Client: The target is a YdhG-like domain-containing protein from Dyadobacter, possibly just one domain of it: MRDIDRYFMEKPEPARSCLVALRHLILSFDPQIREDWQYKMPFYKLGPKRLCYLWTEKKAGTPYLGIVDGYLLDHPLLLAEKRSRMKILLINPAEDLPLETIHEILEKARANLRIQ

My starting binder is this nanobody: QVQLQESGGGLVQAGGSLRLSCAASRSISEFYSMNWYRQPPGMQRELVATIINTGSINYADSVKGRFTISRDRARNTVYLQMNSLKPEDTGVYYCNAIRRGSPPGAVDYYWGQGTQVTVSS

A model of the two together, with the target as the first chain:
């Protein structure tokens, strides 16, 4: 079993189903996206460039979508907190996934990669 | 509870065209996205085209300019128009749909049975 598959399988519910949904949404967003296991985290790349990653908050275990070059992207729901480069979208697994917001953020992040 | 049925596959000469259909047993307005995957002989399934509920479309580079995904809400059907077919397009084509799931925080996934496309030289 690959380490990345173990990562998703070992998460407790409700975070597991949420992270699996996010994984699928990212991979189906653009056929050119490739999944990779880096820094013991799932990363999603377009060619050599990292687009985003999936993780959970330390305290509450809340799932989030991390945008690698978040500093280039402003969105009301993207949080920098103490991060200098990355921003995160927190995902409440007790509520419907914000599918349109996730898509909008991924589109903007991809557009920023293509400009560079 | 949701059934997807592909049709329109077959044998075609290189340079030819096929139109695949994916009929859903429920309104396709319920889905966030509908997708076409293909599985070439001896290879893993790969995403070919996707259309989301807002109308945004993305294609694999290998099919851009040759394939067109579209939908007909009145018929609850998604199509893949495949033009200028090449032998490397040979494989089983699968329809896939994603819907907001129950419980909250998840999605439901649905797969069709697949339809064979064979492109001869």
């Amino acid at each position: 079993m690959r380490d990345i598959d173990r990562y998703f399988m070992e998460k407790p519910e409700p975070a597991r189903s949420c992270l699996v949904a996010l994984r699928h949404l990212i991979l189906s967003f653009d056929p050119q996206i490739r999944e990779d296991w880096q820094y013991k985290m799932p990363f999603y790349k377009l060619g050599p460039k990292r687009l985003c990653y999936l993780w959970t908050e330390k305290k509450a275990g809340t799932p989030y979508l991390g945008i690698v070059d978040g500093y280039l992207l402003d969105h009301p729901l993207l949080l920098a907190e103490k991060r200098s480069r990355m921003k995160i979208l927190l995902i409440n697994p007790a509520e419907d996934l914000p599918l349109e917001t996730i898509h909008e953020i991924l589109e903007k992040a991809r557009a920023n990669l293509r400009i560079q | 509870q949701v059934q997807l049925q592909e049709s329109g596959g077959g044998l075609v000469q290189a340079g030819g065209s096929l139109r695949l259909s994916c009929a859903a047993s429920r309104s396709i307005s319920e889905f966030y996205s509908m997708n076409w995957y293909r599985q070439p002989p001896g290879m893993q399934r790969e995403l070919v085209a996707t259309i989301i509920n807002t109308g945004s479309i993305n294609y694999a580079d290998s099919v851009k300019g040759r394939f067109t995904i579209s939908r007909d809400r009145a018929r609850n059907t998604v199509y893949l128009q495949m033009n200028s077919l090449k032998p490397e397009d040979t494989g089983v084509y699968y329809c896939n749909a994603i819907r907001r799931g129950s419980p909250p925080g998840a999605v439901d996934y649905y797969w069709g049975q697949g339809t064979q496309v064979t492109v001869s030289s």

Where does it sit?

Consultant: It covers two helical stretches of the target, around Ser17 to Phe29 and Leu99 to Arg110, and the loops at Asp30 to Gln32 and Pro93 to Leu97. Numbering is sequential along each chain, without an antibody scheme. Every structure and outcome here is computed, not measured in an assay.

Client: Is the p.Val107Asn variant predicted to bind more strongly?

Consultant: No, it appears far weaker. Val107 in CDR3 rests against the target's Ala21, and the variant has no reliable pose. A polar amide probably suits that nonpolar spot poorly.

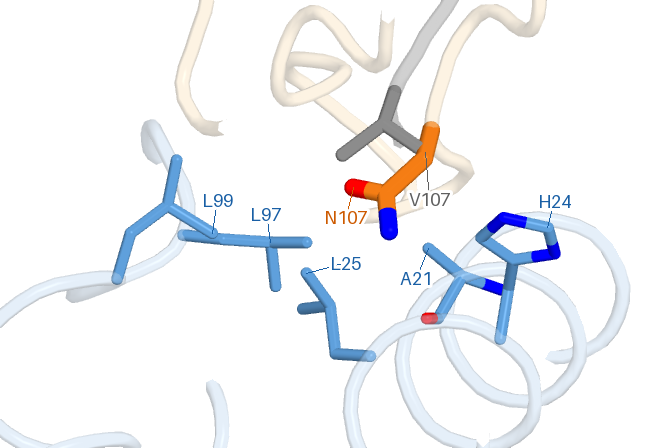
The p.Val107Asn variant overlaid on the earlier pose near target Ala21, His24 and Leu25, with the old side chain gray, the new one orange and target residues blue. These views use one predicted model apiece and draw its polar contacts as dashes; the discussion ignores those that don't recur across predictions.

Client: Would p.Ser56Thr improve our hit?

Consultant: No, it is a predicted setback. Ser56 in CDR2 hydrogen-bonds to the target's Glu107. Threonine keeps a hydroxyl, yet its placement becomes uncertain, perhaps because the added methyl crowds that bond.

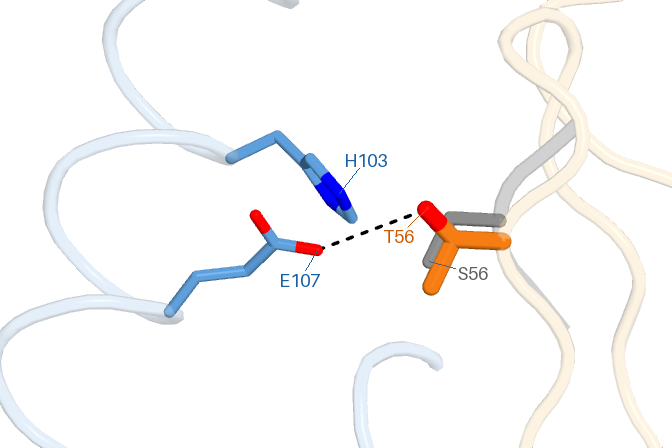
The p.Ser56Thr change beside target His103 and Glu107.

Client: If the working design acquires p.Arg100Gln, which way does binding move?

Consultant: Sharply upward, the prediction says, so we keep it. Arg100 in CDR3 forms a salt bridge with the target's Glu100 and touches its Asp96 and Leu99. Glutamine gives up the bridge, retains the packing and hydrogen-bonds to the target's Leu97 backbone. Framework Asp61 also gains a hydrogen bond to the target's Gln32. A shorter, neutral side chain may fit this loop well enough to outweigh the lost charge pair.

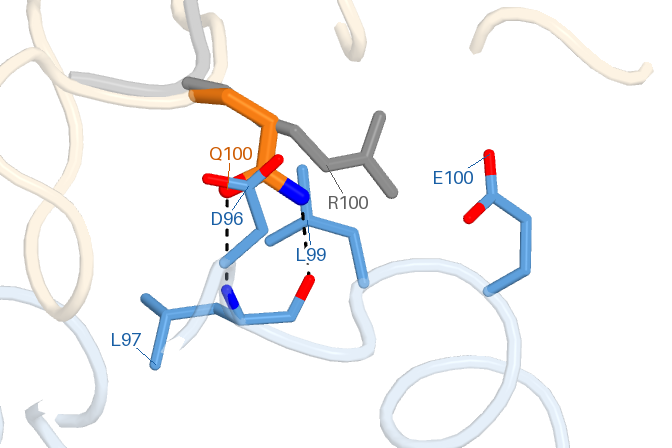
The p.Arg100Gln change among target Asp96, Leu97, Leu99 and Glu100.

Client: Does binding rise after p.Pro104His?

Consultant: No, predicted binding falls steeply. Pro104 in CDR3 lies against the target's Glu95, while histidine yields no convincing complex. Proline's ring restricts the backbone and may hold the loop in shape.

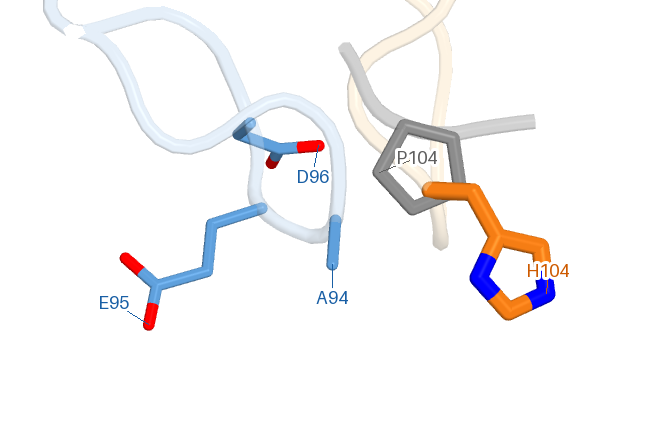
The p.Pro104His variant overlaid on the earlier pose near target Ala94, Glu95 and Asp96.

Client: Where does p.Ser56Ile land relative to the working design?

Consultant: Far below it in the predictions. Isoleucine trades the hydrogen bond to the target's Glu107 for packing on its His103, and the binder's Asn53 loses its bond to target Glu100. Threonine and isoleucine both branch next to the backbone, so this position seems to need something both small and polar.

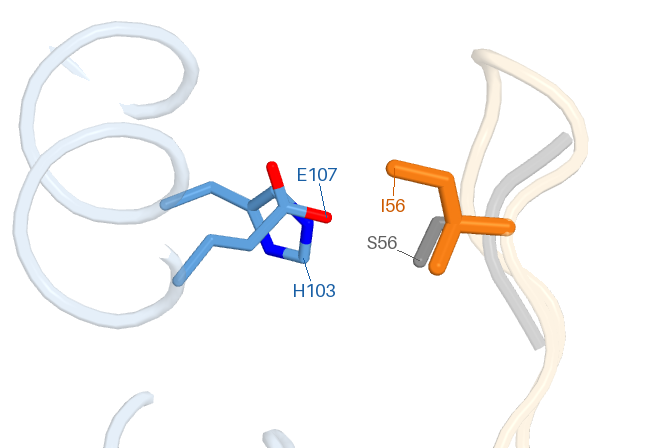
The p.Ser56Ile change beside target His103 and Glu107.

Client: Is p.Gly105Arg predicted to be an improvement?

Consultant: No, a large step backward. Gly105 in CDR3 makes a backbone-to-backbone hydrogen bond with the target's Glu95. Arginine finds no lasting contact, and its neighbours Pro104 and Ala106 lose their packing, although Pro103 gains some. The loop apparently shifts to accommodate the side chain.

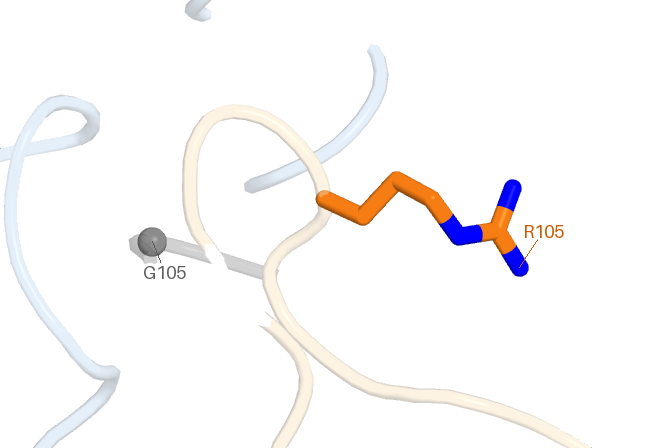
The p.Gly105Arg change with the old binder overlaid on the new pose, and no target residue near enough to draw.

Client: Is the p.Gln100Ser variant predicted to bind more strongly?

Consultant: No, it appears much weaker, with no dependable pose. Serine is probably too short to reach the target's Leu97 backbone or pack against its Asp96 and Leu99 as glutamine does. Simply removing arginine's charge and bulk therefore seems insufficient.

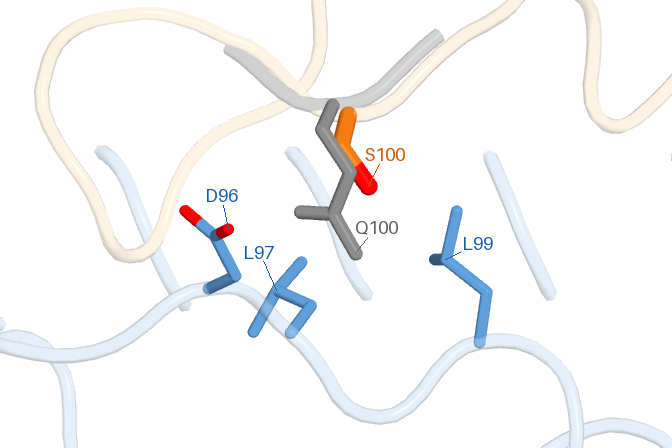
The p.Gln100Ser change near target Asp96, Leu97 and Leu99.

Client: Would swapping to p.Tyr32Leu improve our hit?

Consultant: No, a major setback is predicted. Tyr32 in CDR1 lies against the target's Leu25 and Leu99, and the variant cannot be placed with confidence. Leucine is hydrophobic, but may lack the reach and flat face of a ring.

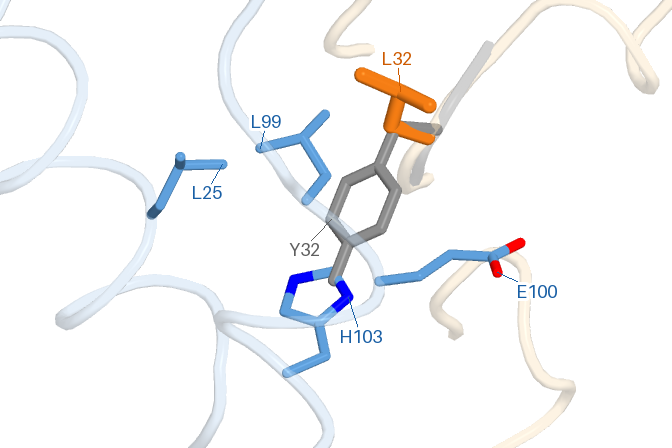
The p.Tyr32Leu change near target Leu25, Leu99, Glu100 and His103.

Client: Suppose the working design acquires p.Asn58Tyr. Which way does binding go?

Consultant: Far downward, by prediction. Asn58 in CDR2 hydrogen-bonds to the target's Phe29 backbone and its Arg110. Tyrosine gives no trustworthy pose, probably because a bulky ring cannot reproduce the compact amide's two-way bonding.

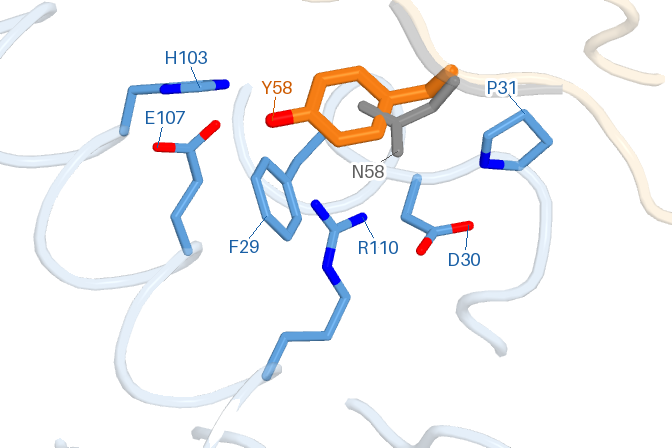
The p.Asn58Tyr variant overlaid on the earlier pose near target Phe29, Pro31 and Arg110.

Client: Does binding rise with p.Ile98Gln?

Consultant: No, it is predicted to fall heavily, and the pose becomes uncertain. Ile98 in CDR3 only grazes the target's Leu25 and Ser28, so its contacts do not explain the loss. It might support the loop itself.

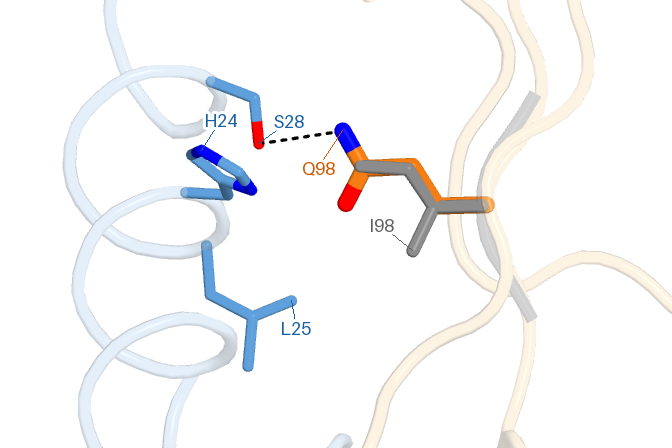
The p.Ile98Gln change near target His24, Leu25 and Ser28.

Client: Where does p.Ala106Met land?

Consultant: Far below the working design, as modelled. Both side chains touch the target's Ser17 from CDR3. Some contacts appear elsewhere, but the binder's Gln100 leaves target Leu99 and its Asp61 loses a hydrogen bond to target Gln32. The extra bulk may nudge the binder out of position.

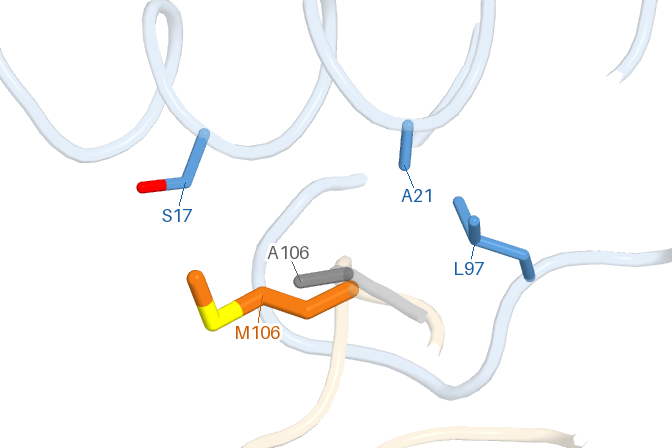
The p.Ala106Met change near target Ser17, Ala21 and Leu97.

Client: Is p.Tyr32Phe predicted to improve on the working design?

Consultant: Yes, an improvement, and it joins p.Arg100Gln. Phenylalanine keeps tyrosine's contacts with the target's Leu25 and Leu99 and adds its Glu100 and His103. Given the leucine result, the ring seems to be what matters, and it may settle in better without the hydroxyl.

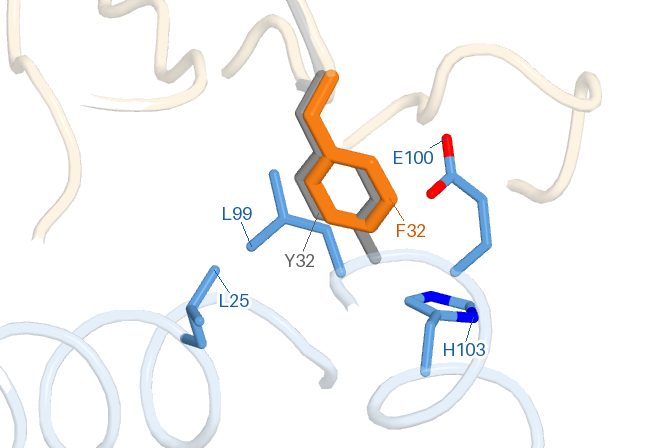
The p.Tyr32Phe change among target Leu25, Leu99, Glu100 and His103.

Client: Is the p.Ile52Leu variant predicted to bind more strongly?

Consultant: No, it appears far weaker. Either isomer in this CDR2 position touches the target's His103. With leucine, however, the binder's Phe32 and Asn53 both lose target Glu100, and its Ala60 loses target Pro31. Moving the branch point probably unsettles the neighbours.

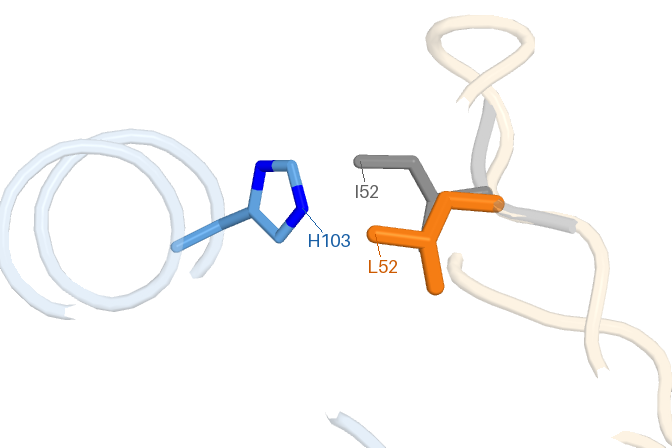
The p.Ile52Leu change against target His103.

Client: Would p.Gly105Ala improve our hit?

Consultant: No, the predicted setback is large. As with arginine, the backbone bond to the target's Glu95 disappears, and the binder's Pro103 takes over from Pro104 against that residue. Since even a methyl does this, the loop likely needs glycine's flexibility or close approach.

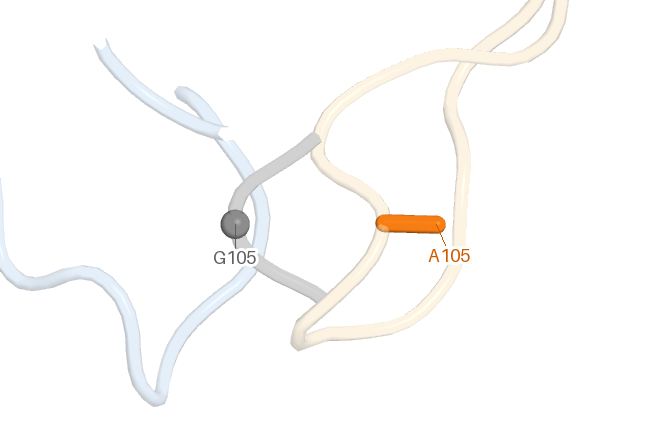
The p.Gly105Ala change with the old binder overlaid on the new pose, and no target residue within drawing range.

Client: With p.Tyr109Leu, which direction would binding move?

Consultant: Upward, the prediction says, so it enters the working design. Tyr109 in CDR3 both touches and hydrogen-bonds to the target's His24, whereas leucine only packs there. At the target's Gln32, the binder gains a backbone hydrogen bond from Tyr59 and loses a bond from Asp61. The smaller side chain may let it seat better, though the contacts leave the cause unclear.

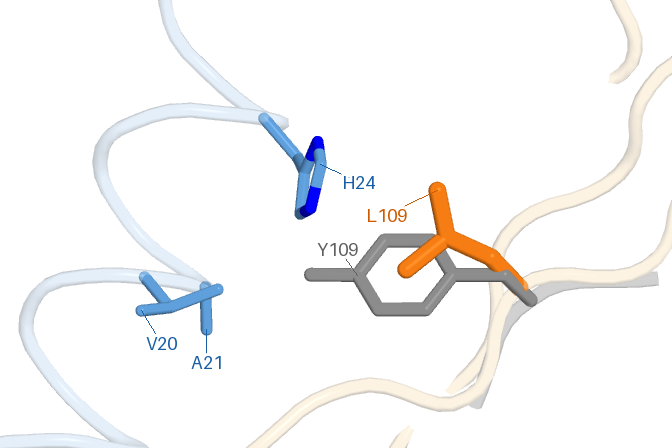
The p.Tyr109Leu change near target Val20, Ala21 and His24.

Client: Does binding rise after p.Asn53Arg?

Consultant: No, predicted binding stays about flat, so Asn53 remains. In CDR2, its hydrogen bond to the target's Glu100 becomes a salt bridge. Meanwhile the binder's Gln100 gains a hydrogen bond to target Asp96 but loses contact with target Leu99. These effects may cancel, or the charge pair may add little once the cost of shedding water is paid.

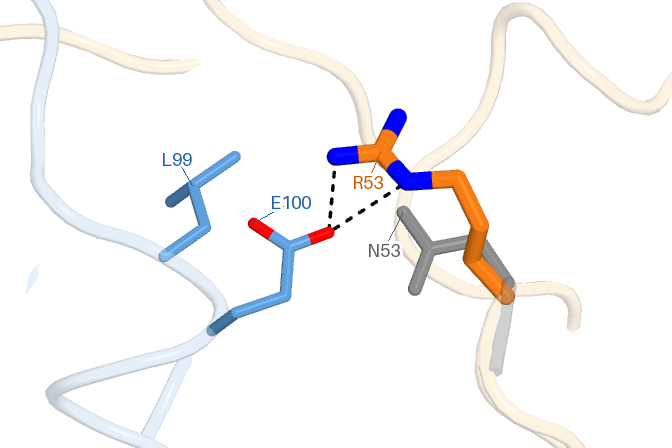
The p.Asn53Arg change beside target Leu99 and Glu100.

Client: Which design comes out best overall?

Consultant: The one carrying p.Tyr32Phe + p.Arg100Gln + p.Tyr109Leu, predicted to bind far better than the start, with a confidently modelled interface: QVQLQESGGGLVQAGGSLRLSCAASRSISEFFSMNWYRQPPGMQRELVATIINTGSINYADSVKGRFTISRDRARNTVYLQMNSLKPEDTGVYYCNAIRQGSPPGAVDLYWGQGTQVTVSS

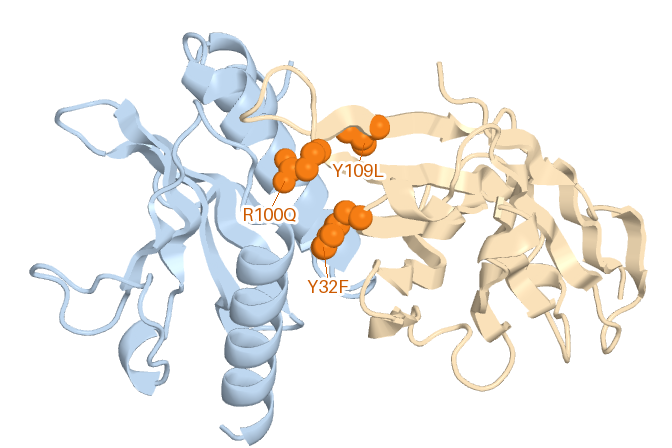
The whole final complex, with the target pale blue, the binder pale orange and the side chains that differ from the start as orange spheres.

Client: What does this target want from a binder?

Consultant: The predictions favor well-fitted nonpolar side chains on its helices: binder Phe32 against target Leu25 and Leu99, Ile52 against His103, Val107 against Ala21 and Leu109 against His24. They also favor neutral hydrogen-bonding groups of the right length: binder Gln100 to the target's Leu97 backbone, Ser56 to Glu107, and Asn58 to Phe29 and Arg110. Binder position 53 accepts asparagine or arginine opposite target Glu100.

In CDR3, they favor keeping Ile98 and the compact Pro104, Gly105 and Ala106 stretch that meets the target's Glu95 and Ser17. They argue against any side chain at binder position 105, added bulk at 56, 58 or 106, losing the ring at 32, and polar replacements at 98 or 107. Salt bridges to the target's Glu100 bring no predicted advantage over the neutral amides at those positions.